Engineer: A phenylalanine sits among the helices of the site on our target, a STAS domain-containing protein from Micromonosporaceae.

The target: MAFTGITRRAGDAVIGVDLAGELSGPDVVTLQTMIFEAIIEGSPDELIVDLGGVVFLGADGHRALVSGYVVAVEYGTTYRVVSARDQVLGTLRANQTSEMLADSRDLGALLLALLSRPAAGPA

The starting minibinder, our first baseline: MKVPRRLFRLLKKVEKVSKMPMTKEEIEFLIEFISGLISLISKMMEKVKAAGSGEEEKKELEGYSYLKNKFTEIKNKLKQ

Folding the sequences together gives this model.
């Protein structure tokens, strides 16, 4: 499936990544690379990932967005995912990823721990 | 001058996570995550090559090559 993405300067230290189409399938690696590049090479204070043109968010697309958050936390970049609607918004809510919409730098350590998904220790 | 220091820190964190017990889905996610980093590093290496072949570019390519090799090694172990 194909998506289109445009990276643009959205403010002095703000980069926007505007996405459209379907975020699933093999093109997800391209999506991850775009987001990683915006954070790592661009080094903005804030990255805004705009899903306004996105009509479908698959599981792999969702993981790509979470991957961007992990990198953003490591780089100290505020990471915002905006304009999700319909199935896309439902997917973000169902996967408890509404916290990507929050500006919290401590969440990166938590997300890295979630990558390993250690079981809670016996109480 | 241009190889981000935080990419080396991210490598260390990925190495640590890769040694923890993981479900199949967590392993697949980590493989995808590492693949995205490898793709970015490859793209950055292409940009360095296009910029020139001087001492600065050679040094940058060595740094990116080290990172790419290490991430690839981790990815390969996870796929076993």
């Amino acid at each position: 499936m194909a998506f289109t993405g445009i990276t643009r300067r959205a403010g002095d230290a703000v980069i926007g990544v505007d996405l459209a189409g379907e975020l699933s399938g093999p093109d997800v690696v391209t999506l991850q690379t775009m987001i990683f590049e915006a954070i790592i090479e661009g080094s903005p204070d804030e990255l805004i990932v705009d899903l306004g043109g996105v009509v479908f968010l698959g599981a792999d697309g969702h993981r790509a967005l979470v991957s961007g958050y992990v990198v953003a936390v490591e780089y100290g970049t505020t990471y915002r995912v905006v304009s999700a609607r319909d199935q896309v918004l439902g997917t973000l809510r169902a996967n408890q990823t509404s916290e990507m919409l929050a500006d919290s730098r401590d969440l990166g350590a938590l997300l890295l721990a979630l990558l390993s998904r250690p079981a809670a220790g016996p109480a | 001058m241009k190889v981000p220091r935080r990419l080396f820190r991210l490598l260390k964190k990925v190495e640590k996570v890769s040694k923890m017990p993981m479900t199949k889905e967590e392993i697949e996610f980590l493989i995808e995550f590492i693949s995205g980093l490898i793709s970015l590093i490859s793209k950055m290496m292409e940009k360095v090559k296009a910029a020139g072949s001087g001492e600065e570019e050679k040094k940058e390519l060595e740094g990116y090559s080290y990172l790419k090799n290490k991430f690839t090694e981790i990815k390969n172990k996870l796929k076993q």

Analyst: That is target F36, which meets F33, L37 and L40 on the binder's second helix. Every structure and binding outcome here is computed, not measured.

Engineer: The first mutant has binder edits L10K, E26D, L40Y and M44K. L10 touches target E74, E26 target L115 and S116, L40 target F36, E37 and I40, and M44 target E41. Is it predicted to bind more tightly or more loosely?

Analyst: Far more loosely, by prediction. No reliable pose emerges, so contacts cannot explain why.

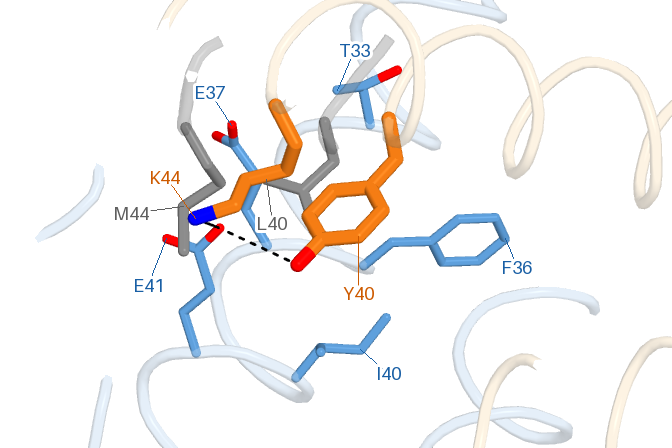
L40Y and M44K near target F36, E37, I40 and E41, with old side chains gray, new ones orange and target residues blue. Each close-up shows one of several predicted models, with close polar atoms joined by dashes; the text follows the consensus of the predictions, so the two can differ.

Engineer: Which way would F29Y, G36L, L37V and K43R move predicted binding? F29 meets target R63 and L115, G36 grazes target Q32, T33 and F36, L37 touches F36 too, and K43 pairs with target E37.

Analyst: Sharply downward, in the model. The binder's placement is uncertain. Leucine may crowd the space glycine leaves, but no edit is isolated.

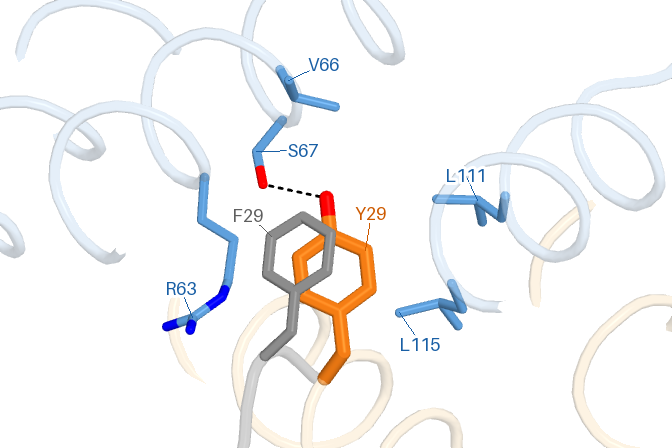
F29Y near target R63, S67 and L115.

Engineer: Would K13Q, P21E, L40I and K47L be expected to raise or lower binding? K13 forms a salt bridge with target E74, and K47 with target E37 and E41. L40 lies against target F36, while P21 has no steady contact.

Analyst: Lower it, the prediction says. Isoleucine keeps leucine's partners, Q13 turns to target L107 and G108, and L47 rests on target E41. The lost salt bridges may matter.

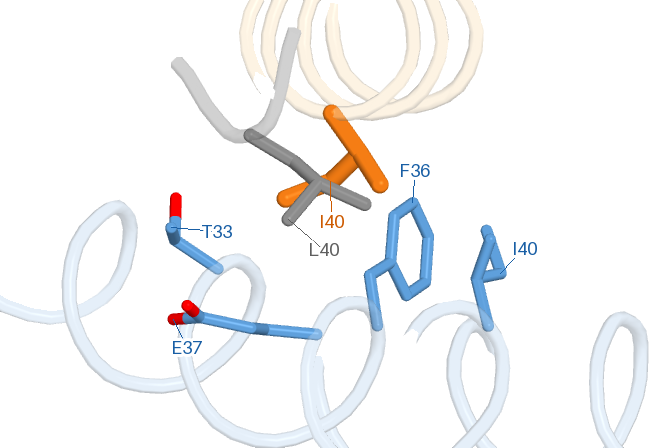
L40I near target F36, E37 and I40.

Engineer: Is K13M alone, replacing that first-helix partner of target E74, expected to outperform the baseline?

Analyst: No, it is predicted to underperform. Methionine settles against target L107 and L111, which apparently does not repay the lost charge pair.

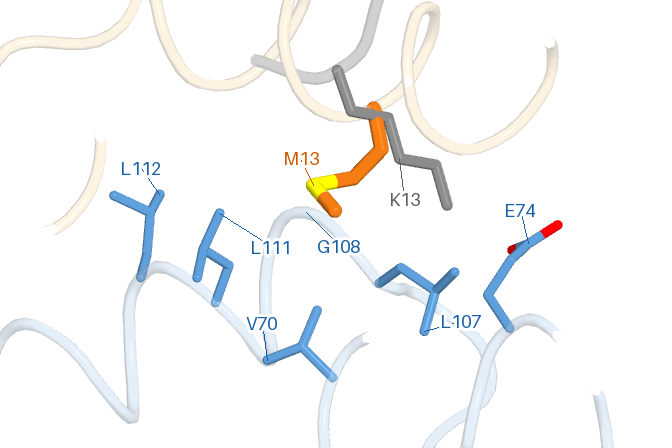
K13M near target E74, L107 and L111.

Engineer: Take R6K, K16R, E26S and K59E. R6 lies on target Y75 and hydrogen-bonds to its backbone, E26 touches target L115 and S116, and the others lack steady contacts. Is modelled binding tighter or looser?

Analyst: Tighter, as computed, and this becomes the baseline. K6 keeps the Y75 contacts, R16 and S26 only graze the target, and E59 has no partner. The pose shifts, bringing binder V17 onto target L114 and F29 onto target S67 and L107. That repacking may help, though no single edit earns the credit.

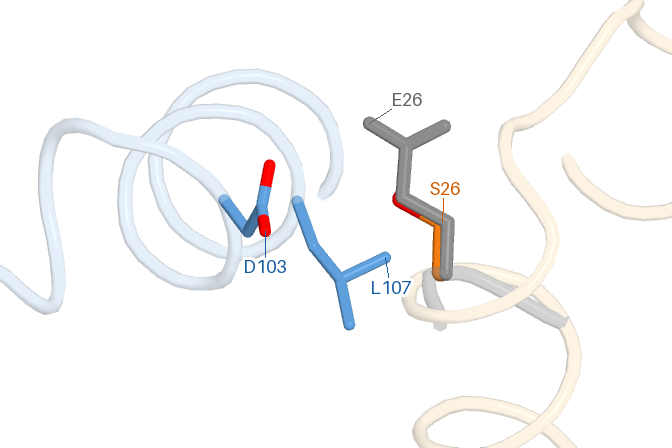
E26S near target D103 and L107, with the old binder laid onto the new pose.

Engineer: Where would M20S, E25D, F29V and E32M move computed binding? M20 touches target L114, E25 grazes target L107, F29 spans target R63, S67, L107 and L111, and E32 pairs with R63.

Analyst: Far downward, by prediction. S20 and D25 lose contact, binder V29 keeps only L111, and M32 moves to target V28. Losing both aromatic packing and a salt bridge is a plausible cause.

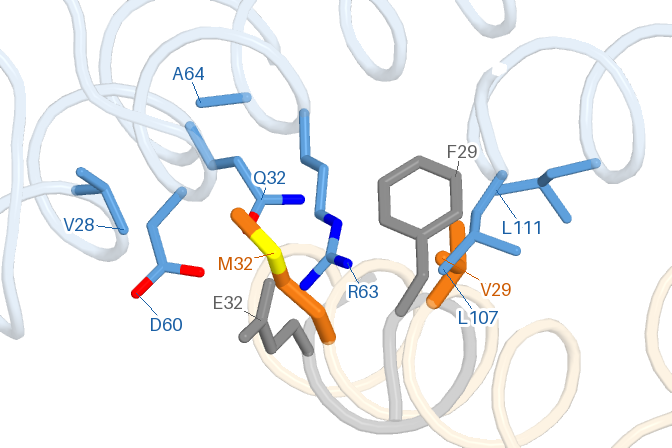
F29V and E32M near target V28, R63 and L111.

Engineer: Would K2R, in a loop without steady target contact, raise or lower predicted binding?

Analyst: Raise it, in the model, so it joins the baseline. R2 has no steady partner either, but the pose shifts: binder V3 meets target I40 and E41, and K6 trades its hydrogen bond to the target Y75 backbone for one to the I40 backbone. The benefit seems indirect.

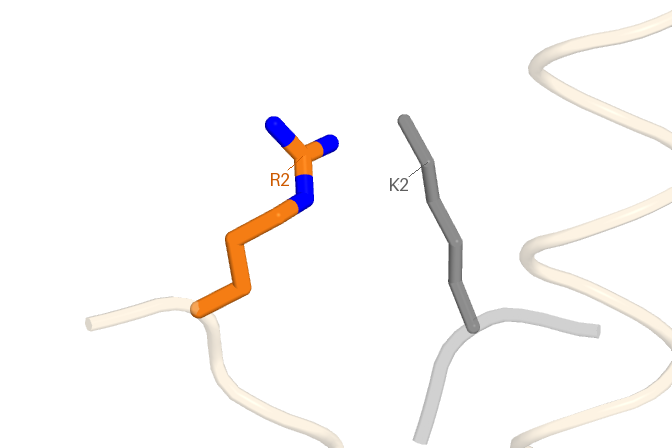
K2R, with the old binder laid onto the new pose.

Engineer: Is L40F expected to outperform this baseline? The leucine sits against target F36, E37 and I40.

Analyst: No, predicted binding is far weaker. Phenylalanine keeps those partners, but binder V3 and K6 lose their new contacts. The ring may be too bulky to let the binder seat as before.

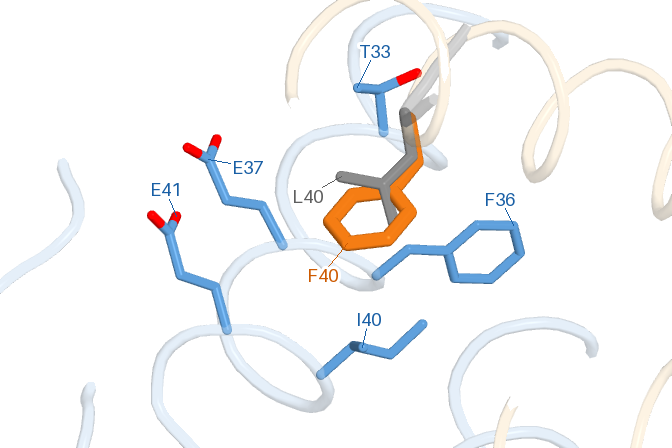
L40F near target F36, E37 and I40.

Engineer: Now L10Y, M22L, L40V and K43P. L10 touches target Y75, M22 nothing steadily, L40 the target F36 patch, and K43 pairs with target E37. Tighter or looser, by prediction?

Analyst: Much looser, as modelled. Y10 reaches target V70, V71 and E74, and V40 keeps leucine's partners, but P43 loses the salt bridge. Proline may also distort the second helix.

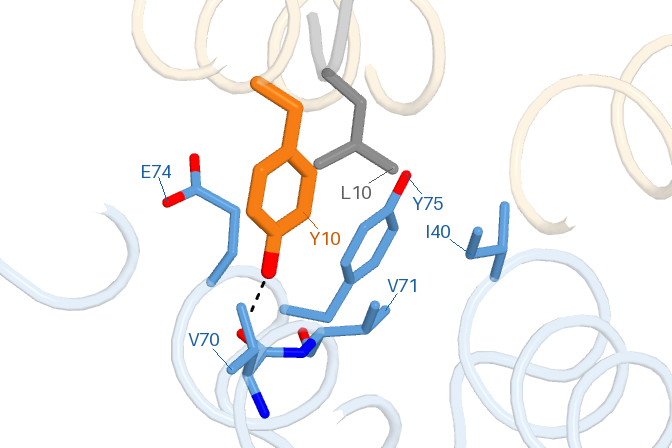
L10Y near target V70, V71, E74 and Y75.

Engineer: Which way would V3F, R9Q, S39P and L40Y move modelled binding? V3 touches target I40 and E41, R9 pairs with target E74, S39 hydrogen-bonds to target T33, and L40 meets target F36.

Analyst: Steeply downward, by prediction. F3 loses contact, Q9 and P39 merely brush the target, and Y40 leaves F36 while hydrogen-bonding to E41. Lost contacts and a helical proline could both contribute.

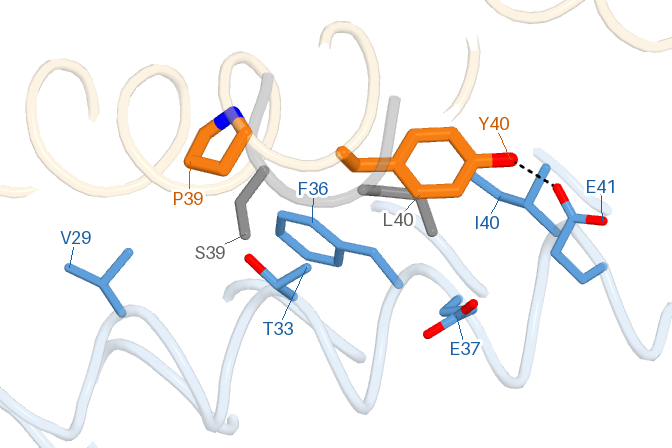
L40Y and S39P near target T33, F36 and E41.

Engineer: Would K6F, R9I, K13R and E32D be expected to raise or lower binding? K6 hydrogen-bonds to target I40, S43 and Y75, R9 and K13 pair with target E74, and E32 with target R63.

Analyst: Lower it greatly, the model says. R13 and D32 keep their salt bridges, but F6 only packs and I9 disengages. That suggests the polar contacts at 6 and 9 matter.

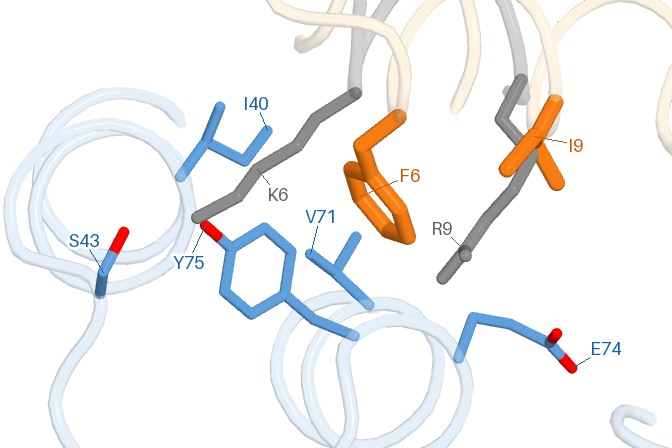
K6F and R9I near target I40, S43, E74 and Y75.

Engineer: K13 still pairs with target E74. Is K13M, made on the present baseline, expected to outperform it?

Analyst: No, it falls far short in the prediction. The pose shifts and M13 lies on target L107 and G108, again suggesting that E74 wants a positive partner here.

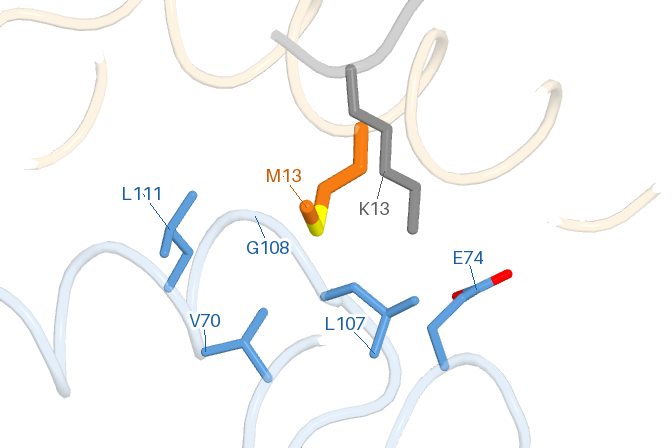
K13M near target E74, L107 and G108.

Engineer: Consider K6Q, E32T, F33A and S39A. K6 hydrogen-bonds to target I40 and S43, E32 pairs with target R63, F33 contacts target F36, S67, V70, V71 and L115, and S39 bonds to target T33. Is predicted binding tighter or looser?

Analyst: Far looser, as computed. Q6 rests on target E74 and Y75, T32 hydrogen-bonds to R63, and both alanines hardly reach the target. Removing the ring probably leaves a hydrophobic hollow unfilled, among other losses.

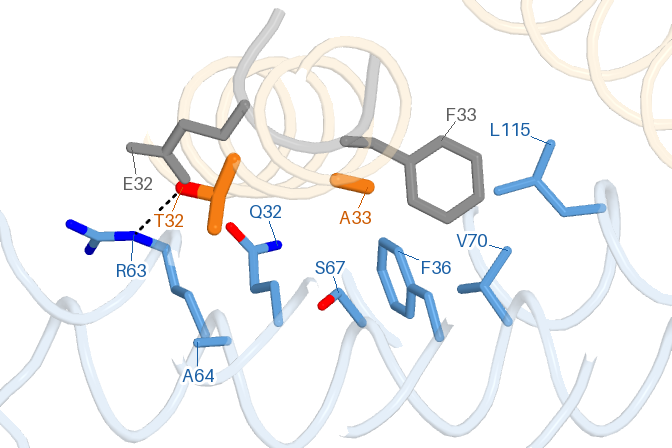
F33A and E32T near target F36, R63, S67 and V70.

Engineer: In what direction, if any, would I27K move computed binding? This second-helix residue has no steady target contact.

Analyst: Far downward, by prediction. K27 has none either, yet binder V3 loses target I40 and E41. The binder's own packing may suffer, but the contacts do not settle it.

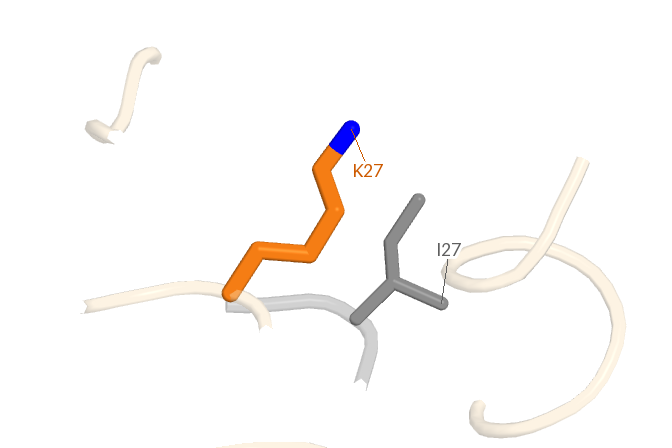
I27K on the binder.

Engineer: Would K13L, R16K, M22L and F33L raise or lower predicted binding? K13 pairs with target E74, F33 spans target F36, S67, V70, V71 and L115, and the others lack steady contacts.

Analyst: Lower it sharply, in the model. L13 only grazes E74, and L33 keeps just S67 and V70. Both losses may count.

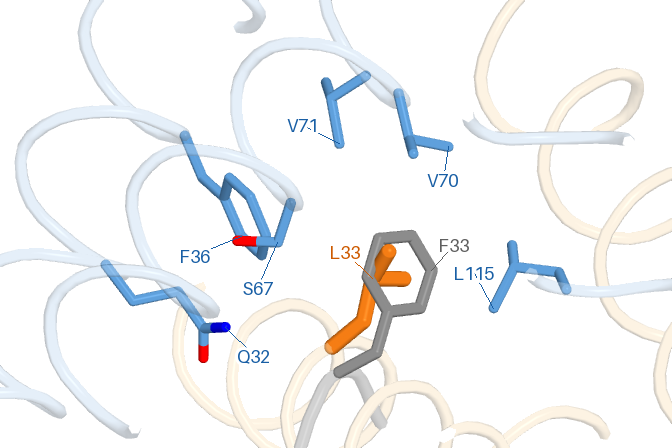
F33L near target F36, S67 and V70.

Engineer: Is L37N expected to outperform the baseline? The leucine leans on target F36.

Analyst: No, its predicted binding is far weaker. Asparagine still touches F36, but a polar amide probably suits that ring poorly. Binder V3 also loses its contacts.

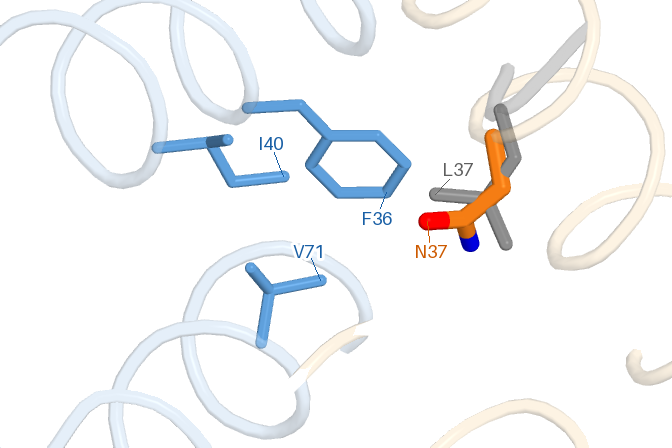
L37N near target F36, I40 and V71.

Engineer: Is modelled binding tighter or looser with M22L alone, in a loop with no steady target contact?

Analyst: Much looser, by prediction. L22 has no partner either, though the pose shifts and binder V3 disengages. The contacts offer no direct cause, and this edit may also have burdened the earlier mutants carrying it.

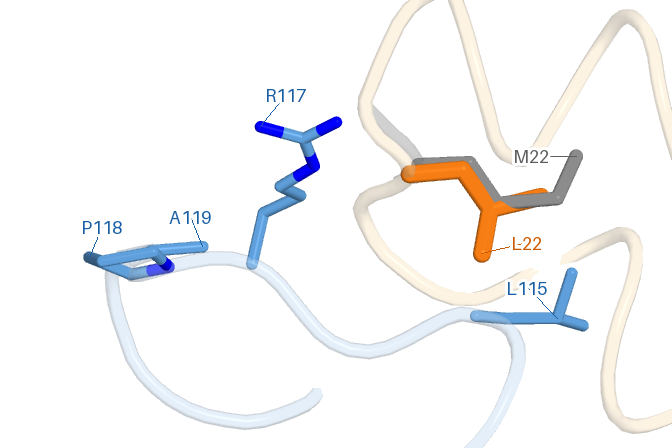
M22L near target L115, R117 and A119.

Engineer: Which way would L7I, L10W, V17F and E32D move computed binding? L7 grazes target I40 and Y75, L10 touches Y75, V17 meets target L115, and E32 pairs with target R63.

Analyst: Predicted binding stays about level, and the baseline stands. I7 meets I40, W10 covers target V70, V71 and E74 and hydrogen-bonds to Y75, F17 reaches target L111, and D32 keeps the salt bridge. New packing may offset losses such as binder V3's contact with I40.

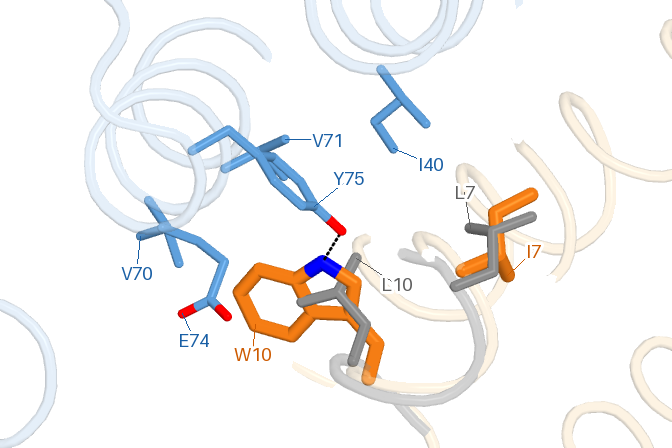
L10W and L7I near target I40, V70, V71, E74 and Y75.

Engineer: Which design is best overall?

Analyst: The one carrying K2R, R6K, K16R, E26S and K59E, predicted to bind far better than the start, with a confidently modelled interface: MRVPRKLFRLLKKVERVSKMPMTKESIEFLIEFISGLISLISKMMEKVKAAGSGEEEKEELEGYSYLKNKFTEIKNKLKQ

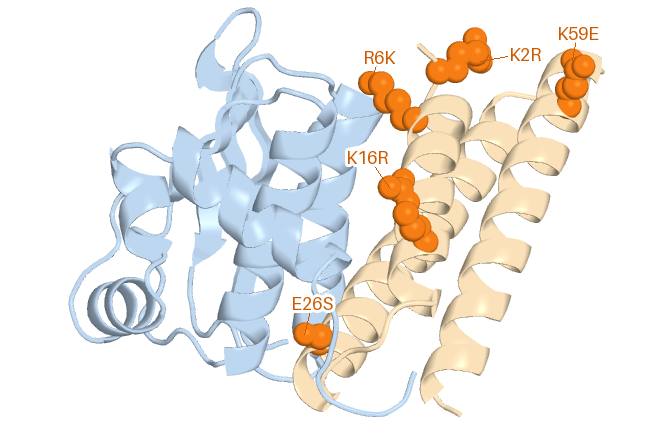
The final complex, with the target pale blue, the binder pale orange and side chains that differ from the start as orange spheres.

Engineer: What does this target want from a binder?

Analyst: The predictions favor a hydrophobic center on target F36: phenylalanine at binder position 33 and leucines at 37 and 40, with F29 alongside on target V66, S67 and L115. Around it they favor complementary charges: R9 and K13 for target E74, K43 for target E37, K47 for target E37 and E41, and an acid at 32 for target R63. Binder K6 adds hydrogen bonds around target I40 and S43. Of these positions, only 13, 37 and 40 have support from single edits.

They disfavor methionine at 13, a polar amide at 37, an aromatic ring at 40 and, less certainly, prolines in the second helix. They also favor keeping binder M22 and I27, although neither steadily touches the target.